User: A nanobody covers a patch of helices and adjoining loops on small, acid-soluble spore protein I from Paenibacillus.

Target: MILSLRQAIIQRVHDKSAEELIDVINDSIGGDDKALPGLGVLFELIWEHSGHEEQISMAATLKSHLDSGAK

Starting nanobody: QVQLVETGGGLVQPGGSLRLSCTASGYSGDFHRSNWVRQAPGKGLEWLSGIGRRGEFTYYVDSVKGRFTISRDNAKNTLYLQMNSLQPDDTAVYFCARDAYPYLFFPGEVYWGQGTQVTVSS

Here is the predicted structure of the unmutated complex.
Amino acid sequence: MILSLRQAIIQRVHDKSAEELIDVINDSIGGDDKALPGLGVLFELIWEHSGHEEQISMAATLKSHLDSGAK
Amino acid sequence: QVQLVETGGGLVQPGGSLRLSCTASGYSGDFHRSNWVRQAPGKGLEWLSGIGRRGEFTYYVDSVKGRFTISRDNAKNTLYLQMNSLQPDDTAVYFCARDAYPYLFFPGEVYWGQGTQVTVSS
Repeated sequence: MILSLRQAIIQRVHDKSAEELIDVINDSIGGDDKALPGLGVLFELIWEHSGHEEQISMAATLKSHLDSGAK
Repeated sequence: QVQLVETGGGLVQPGGSLRLSCTASGYSGDFHRSNWVRQAPGKGLEWLSGIGRRGEFTYYVDSVKGRFTISRDNAKNTLYLQMNSLQPDDTAVYFCARDAYPYLFFPGEVYWGQGTQVTVSS
């Protein structure tokens, strides 16, 4: 059976501490676009396991960044 | 053609220090997680230390903690290993191994150096 992207990413990071997960995320930021699908899996997991207030805060951060570039 | 080249090996007395460098040629991209690995005579490969892409997170096998320090200079695309308090059982060929792609990209690719000899002997 071929692993899906979600399964492959989860398997690769499942044993990482929160600190190590920061290192994994930083590894991908601002670099090769090839990491973007994997970052997407991580964001999906974070989003789906966050409460409503946390989701609002994340969306507000994104909106604020987008608005600063639109002007 | 990408090549990693280790330098800084040599003969040193017990208790001495060496600093290994790993430089790249034929590669214009950034390296990601990077590692030092050694192979003692007649033995398998032993992973020693790793460093994250930004240099903020470092990792060590217990036998070298406190004695070895991994670092990187991304502007020079160079990886370092400072080795202190060297002992005869540190005698080995030392290799750098550097990831060419982000950790979250599959299948990935690792470039290896050709190795540099470190000999610790009286």

What is that surface like?

Reply: It mixes hydrophobic residues, including Ile9, Val24 and Leu39, with acidic Asp23, Asp27 and Asp32 and basic Arg12, Lys16 and Lys34. Every structure and binding effect here is computed, not measured. Numbering is sequential along each chain, without an antibody scheme. Each step builds on the reference, the best design so far, and is compared with it.

User: What does L104Q do in CDR3?

Reply: It is predicted to impair binding severely. Leu104 nestles among the target's Ile9, Val24, Gly38, Leu39 and Leu42, whereas the glutamine variant has no reliable placement. A polar amide probably suits this greasy pocket poorly.

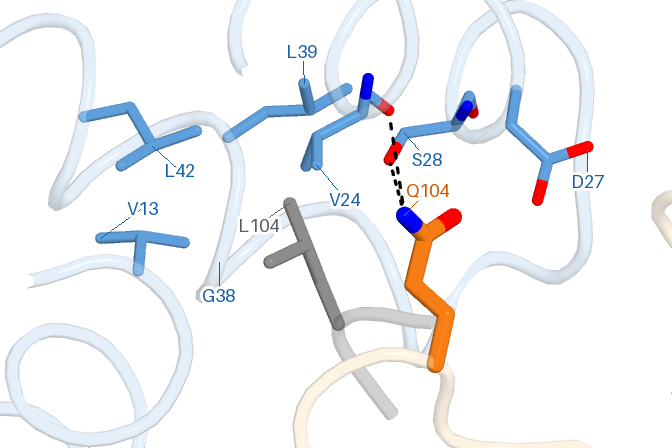
L104Q near target Val24, Leu39 and Leu42, with the old side chain gray, the new one orange and target residues blue. Only one of the repeated predictions is pictured each time, with dashes for its possible hydrogen bonds; a bond that most other predictions lack is treated as absent in the text.

User: And R33Y, in CDR1?

Reply: A large predicted loss, with no convincing bound structure. Arg33 lies near the target's Lys16, a like charge, so its contacts don't explain why replacing it hurts.

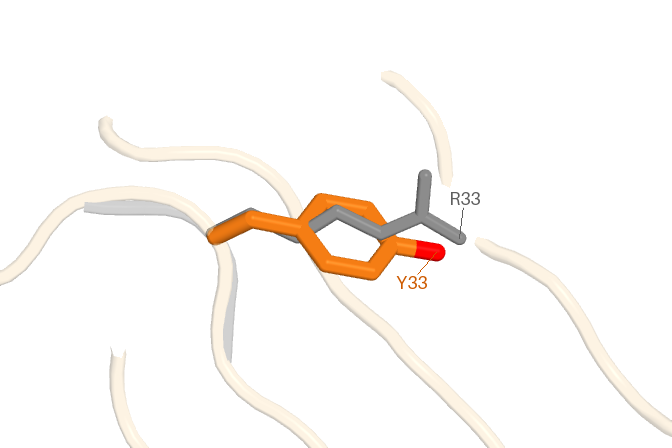
R33Y laid onto the reference pose, with no target residue close enough to draw.

User: What about Y103P, in CDR3?

Reply: The predicted loss is large. Tyr103 rests against target Arg12, Lys16 and Val24, and its backbone hydrogen-bonds to Arg12 and Asp27. Proline lacks both the aromatic ring and the backbone NH, which may be why the complex becomes uncertain.

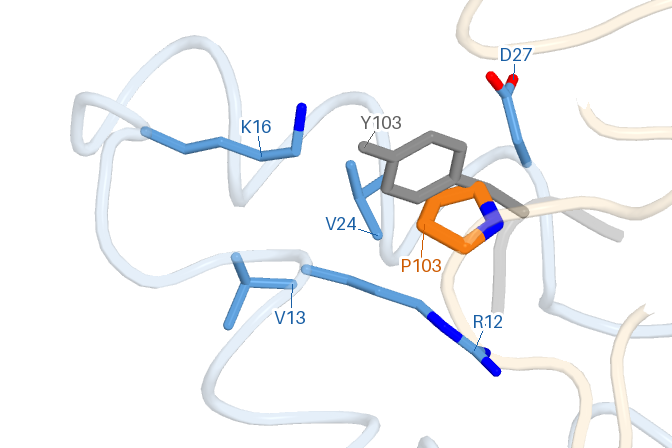
Y103P beside target Arg12, Lys16, Val24 and Asp27.

User: How does E56T+L104W fare?

Reply: It is predicted to impair binding greatly and yields no dependable pose. In the reference, CDR2's Glu56 hydrogen-bonds to target Asn26. Tryptophan may overfill Leu104's pocket, but the two changes aren't separated.

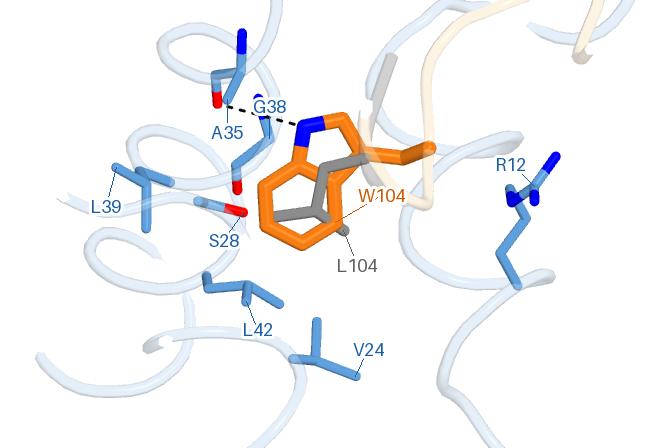
L104W among target Val24, Ala35, Leu39 and Leu42.

User: What does F106L do?

Reply: It is predicted to improve binding and joins the reference. Leucine keeps this CDR3 position's packing against target Ala8, Ile9 and Arg12, and its backbone gains a hydrogen bond to Arg12. The smaller side chain may let the loop settle closer to the helix.

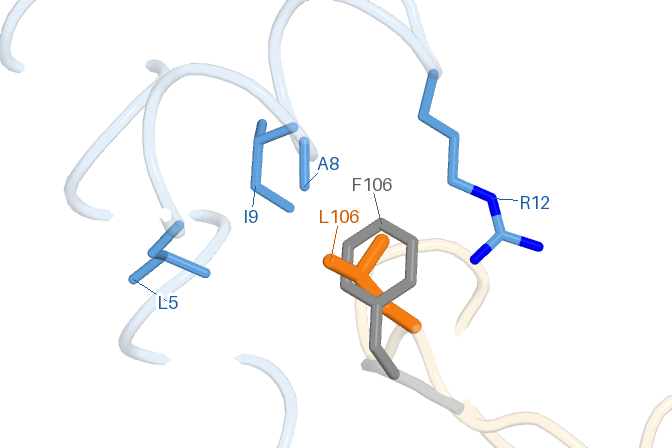
F106L against target Ala8, Ile9 and Arg12.

User: And Y101H+Y103T?

Reply: A large predicted loss, leaving the nanobody's placement unclear. The step replaces one CDR3 ring lying against target Lys34 and another against Arg12, Lys16 and Val24. Smaller side chains probably cover these less well, though either change could be responsible.

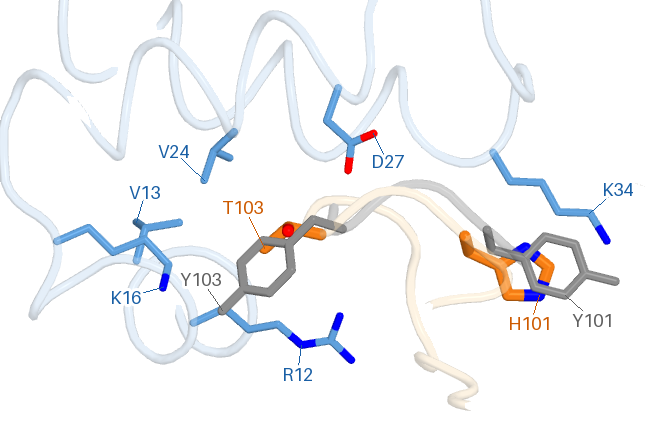
Y101H+Y103T near target Arg12, Lys16 and Lys34.

User: What comes of R33G+G52S?

Reply: The pair is predicted to impair binding sharply, and no trustworthy complex emerges. In the current reference, Arg33 forms a salt bridge with target Asp23, which CDR2's Gly52 only grazes. Losing that bridge is a plausible cause.

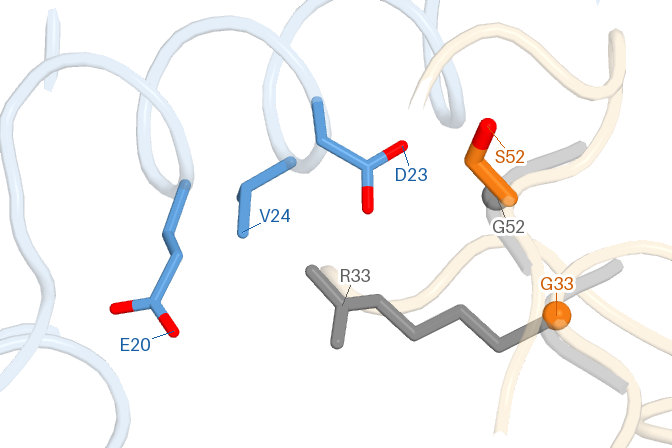
R33G+G52S near target Glu20, Asp23 and Val24.

User: And G52S+F105R?

Reply: Predicted binding is essentially unchanged, so the reference stays. Serine, like glycine, just brushes target Asp23. In CDR3, Phe105 leans on target Lys34; arginine keeps that contact, reaches Ala35 and forms a salt bridge with Asp32. Repulsion from Lys34 may offset the benefit.

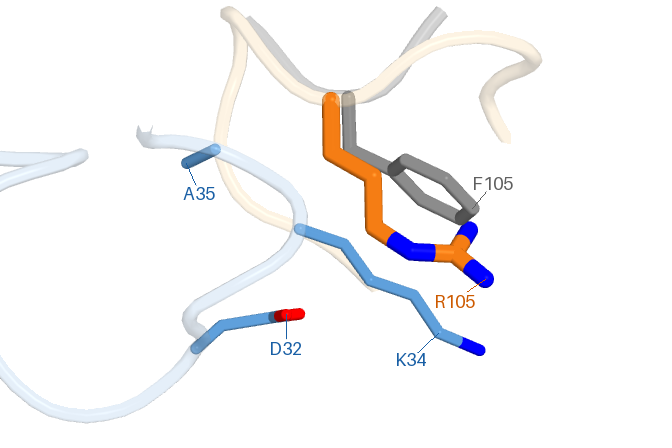
F105R beside target Asp32, Lys34 and Ala35.

User: What about Y59R+Y101E?

Reply: A heavy predicted loss, without a credible pose. CDR2's Tyr59 lies against target Glu20 and hydrogen-bonds to Asp23, while Tyr101 meets target Lys34. The new charges look complementary, yet apparently cannot replace what one or both tyrosines provide.

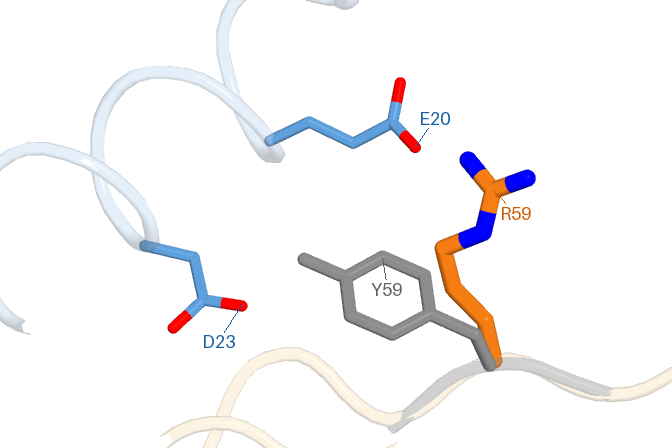
Y59R laid onto the reference pose, near target Glu20 and Asp23.

User: How does H32Y+F105Y do?

Reply: It is predicted to improve binding greatly, and both changes enter the reference. CDR1's His32 touches and hydrogen-bonds to target Asp27. Tyrosine keeps the packing, extends to target Gly31 and bonds instead to the backbone of target Asp32, which the binder's Tyr101 now also touches. Tyr105 lies against target Lys34 just as phenylalanine does. This step alone cannot divide the credit.

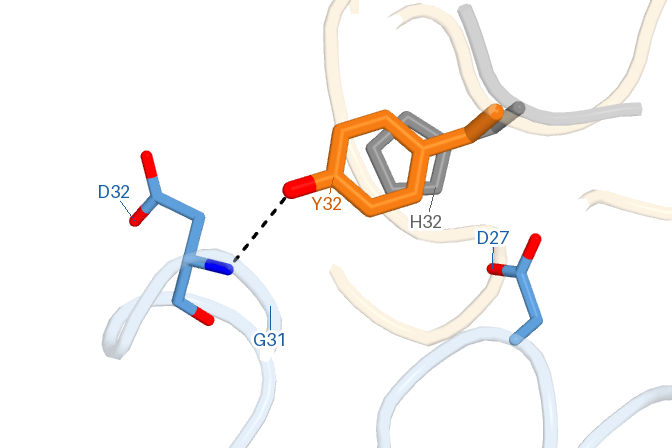
H32Y beside target Asp27, Gly31 and Asp32.

User: And E56L+Y101T?

Reply: That is a predicted loss. Glu56 now only skims target Asn26, while Tyr101 covers target Asp32 and Lys34; neither replacement holds a steady contact. The missing ring seems the likelier cause, though it isn't isolated.

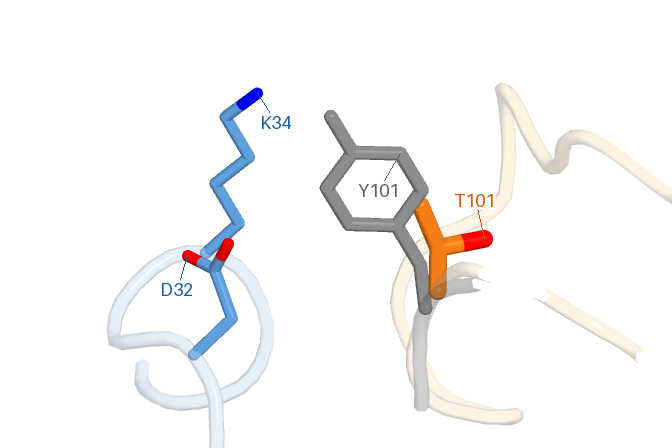
Y101T near target Asp32 and Lys34.

User: What does L104I do?

Reply: It is predicted to impair binding. Isoleucine retains target Ile9, Gly38 and Leu42 and adds Ala35, but loses Val24 and Leu39. Branching nearer the backbone seems to fit the pocket less well, despite similar hydrophobicity.

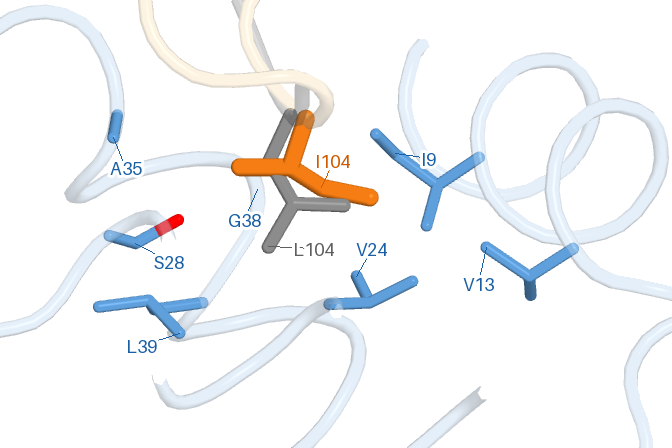
L104I among target Ile9, Val24, Ala35 and Leu39.

User: What about G52S alone?

Reply: A predicted gain, so the reference takes Ser52. Its contact with target Asp23 remains marginal, but nearby binder Arg54 trades packing on target Asn26 for hydrogen bonds to the backbones of Asn26 and Ile29. Serine may act indirectly by shaping CDR2.

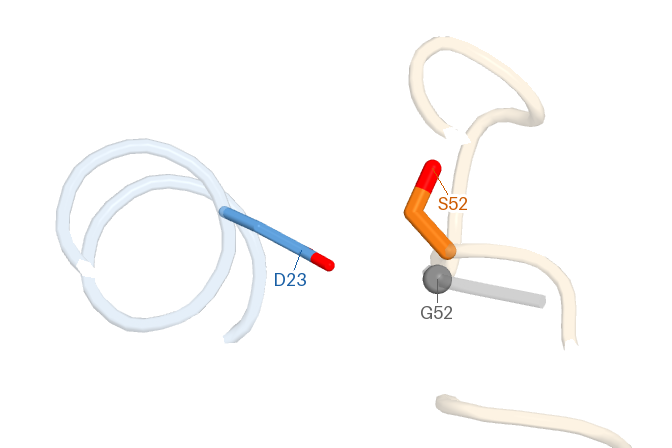
G52S beside target Asp23.

User: And Y105F?

Reply: This reversal brings a large predicted loss. Either ring meets target Lys34, and Phe105 even adds a backbone hydrogen bond to target Arg12, but the binder's Tyr32 loses its packing on target Asp27 and Gly31. The hydroxyl appears important, although Tyr105's own contacts don't show why.

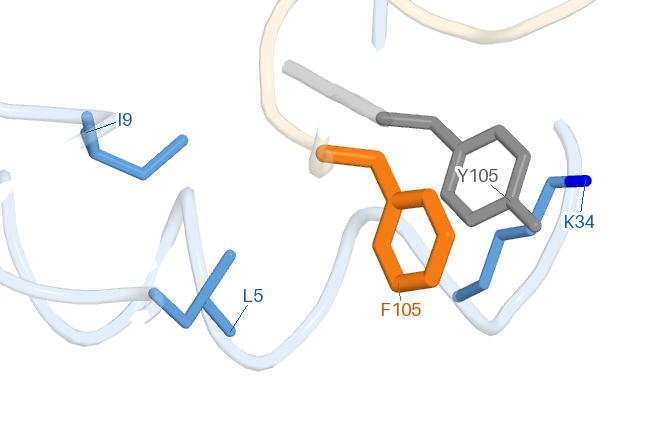
Y105F near target Leu5, Ile9 and Lys34.

User: How does R53T fare, in CDR2?

Reply: It is predicted to impair binding badly. Arg53 lies along target Asp27 and hydrogen-bonds to the backbones of Asp27, Ile29 and Gly30. Threonine bonds only to Asp27 and is probably too short to reach along that loop.

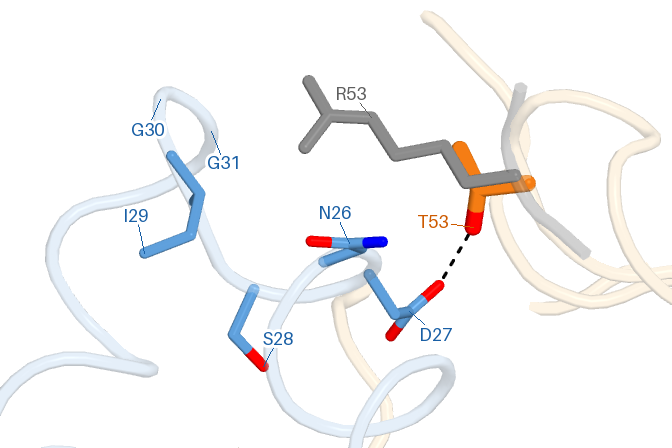
R53T beside target Asp27, Ile29 and Gly30.

User: What about R33Y+Y59K?

Reply: The predicted loss is large. Tyr33 avoids arginine's like-charge pairing with target Lys16, touches Asp27 and hydrogen-bonds to Asp23. Lys59, however, gives up tyrosine's bond to target Asp23 and scarcely reaches Glu20. R33Y also fares poorly alone, so the share due to Y59K is unclear.

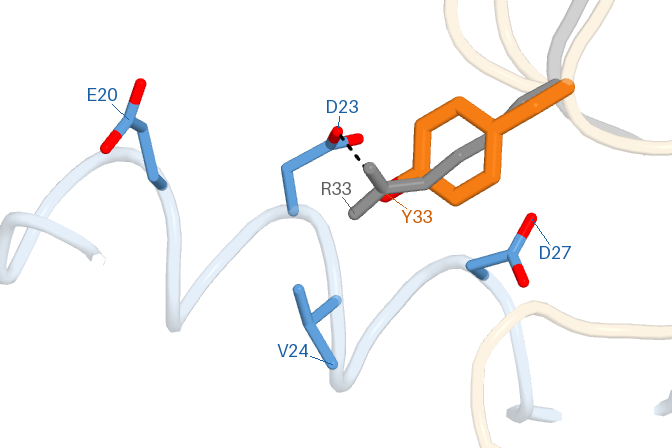
R33Y near target Asp23, Val24 and Asp27.

User: And S52Y+Y101N?

Reply: Together they are predicted to impair binding severely, with no well-defined complex. Tyrosine may crowd Ser52's space near target Asp23, and asparagine removes the ring covering target Asp32 and Lys34. Either could matter.

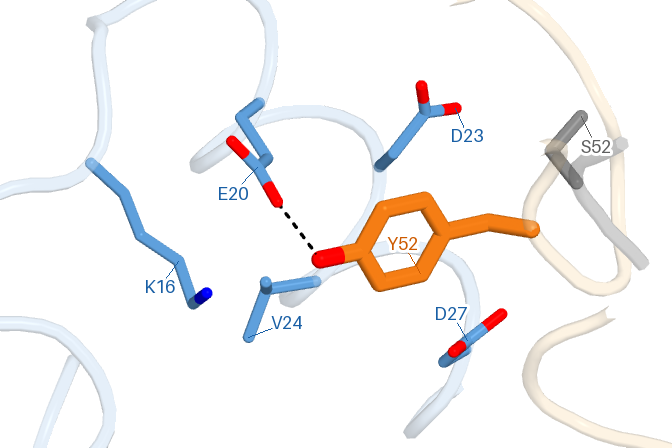
S52Y near target Glu20, Asp23 and Asp27.

User: What does R53T+Y103Q do?

Reply: It gives a large predicted loss and an unresolved pose. Arg53's reach to the target backbone goes, along with Tyr103's ring against target Arg12, Lys16 and Val24. R53T is already costly alone, so glutamine's own effect is unknown.

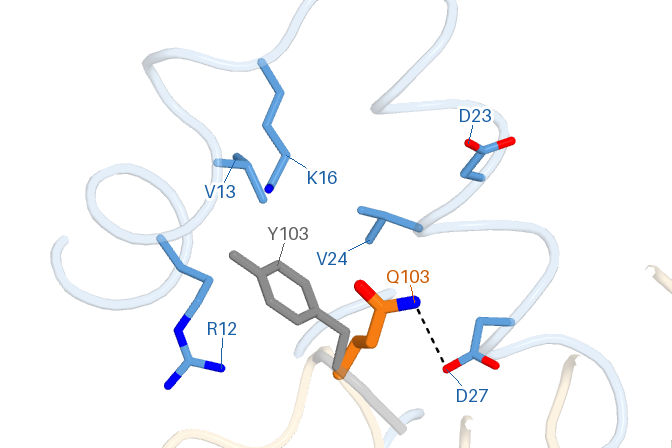
Y103Q beside target Arg12, Lys16, Val24 and Asp27.

User: Which design ranks best overall?

Reply: The one carrying H32Y+G52S+F105Y+F106L, a large predicted gain over the start, with a confidently modelled interface.

Its sequence: QVQLVETGGGLVQPGGSLRLSCTASGYSGDFYRSNWVRQAPGKGLEWLSGISRRGEFTYYVDSVKGRFTISRDNAKNTLYLQMNSLQPDDTAVYFCARDAYPYLYLPGEVYWGQGTQVTVSS

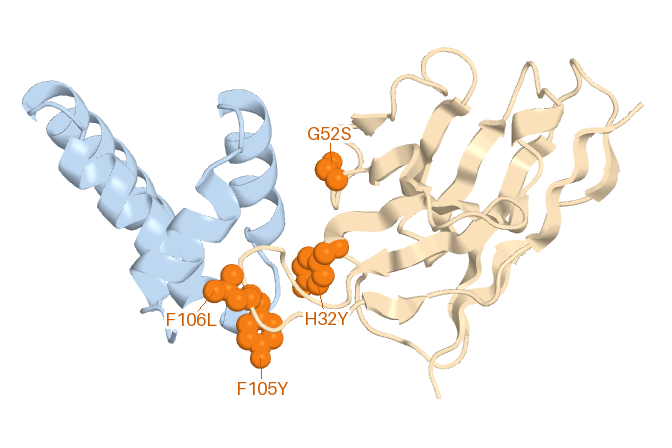
The final complex, target pale blue and binder pale orange, with the side chains of H32Y+G52S+F105Y+F106L as orange spheres.

User: So what does this target want from a binder?

Reply: In CDR3, the predictions favor Leu104 in the hydrophobic pocket, Tyr103 against target Arg12 and Lys16, Tyr105 beside target Lys34, and Leu106 against target Ala8 and Ile9. Elsewhere they favor long Arg53 donating hydrogen bonds to the target backbone, small Ser52, and Arg33 despite its positive neighbour. The binder's Tyr32, Tyr59 and Tyr101 cover charged parts of the surface and look worth keeping, though none is changed alone.

The predictions argue against a polar or beta-branched residue at binder position 104, proline at 103, tyrosine at 33, a short side chain at 53, and dropping the hydroxyl at 105.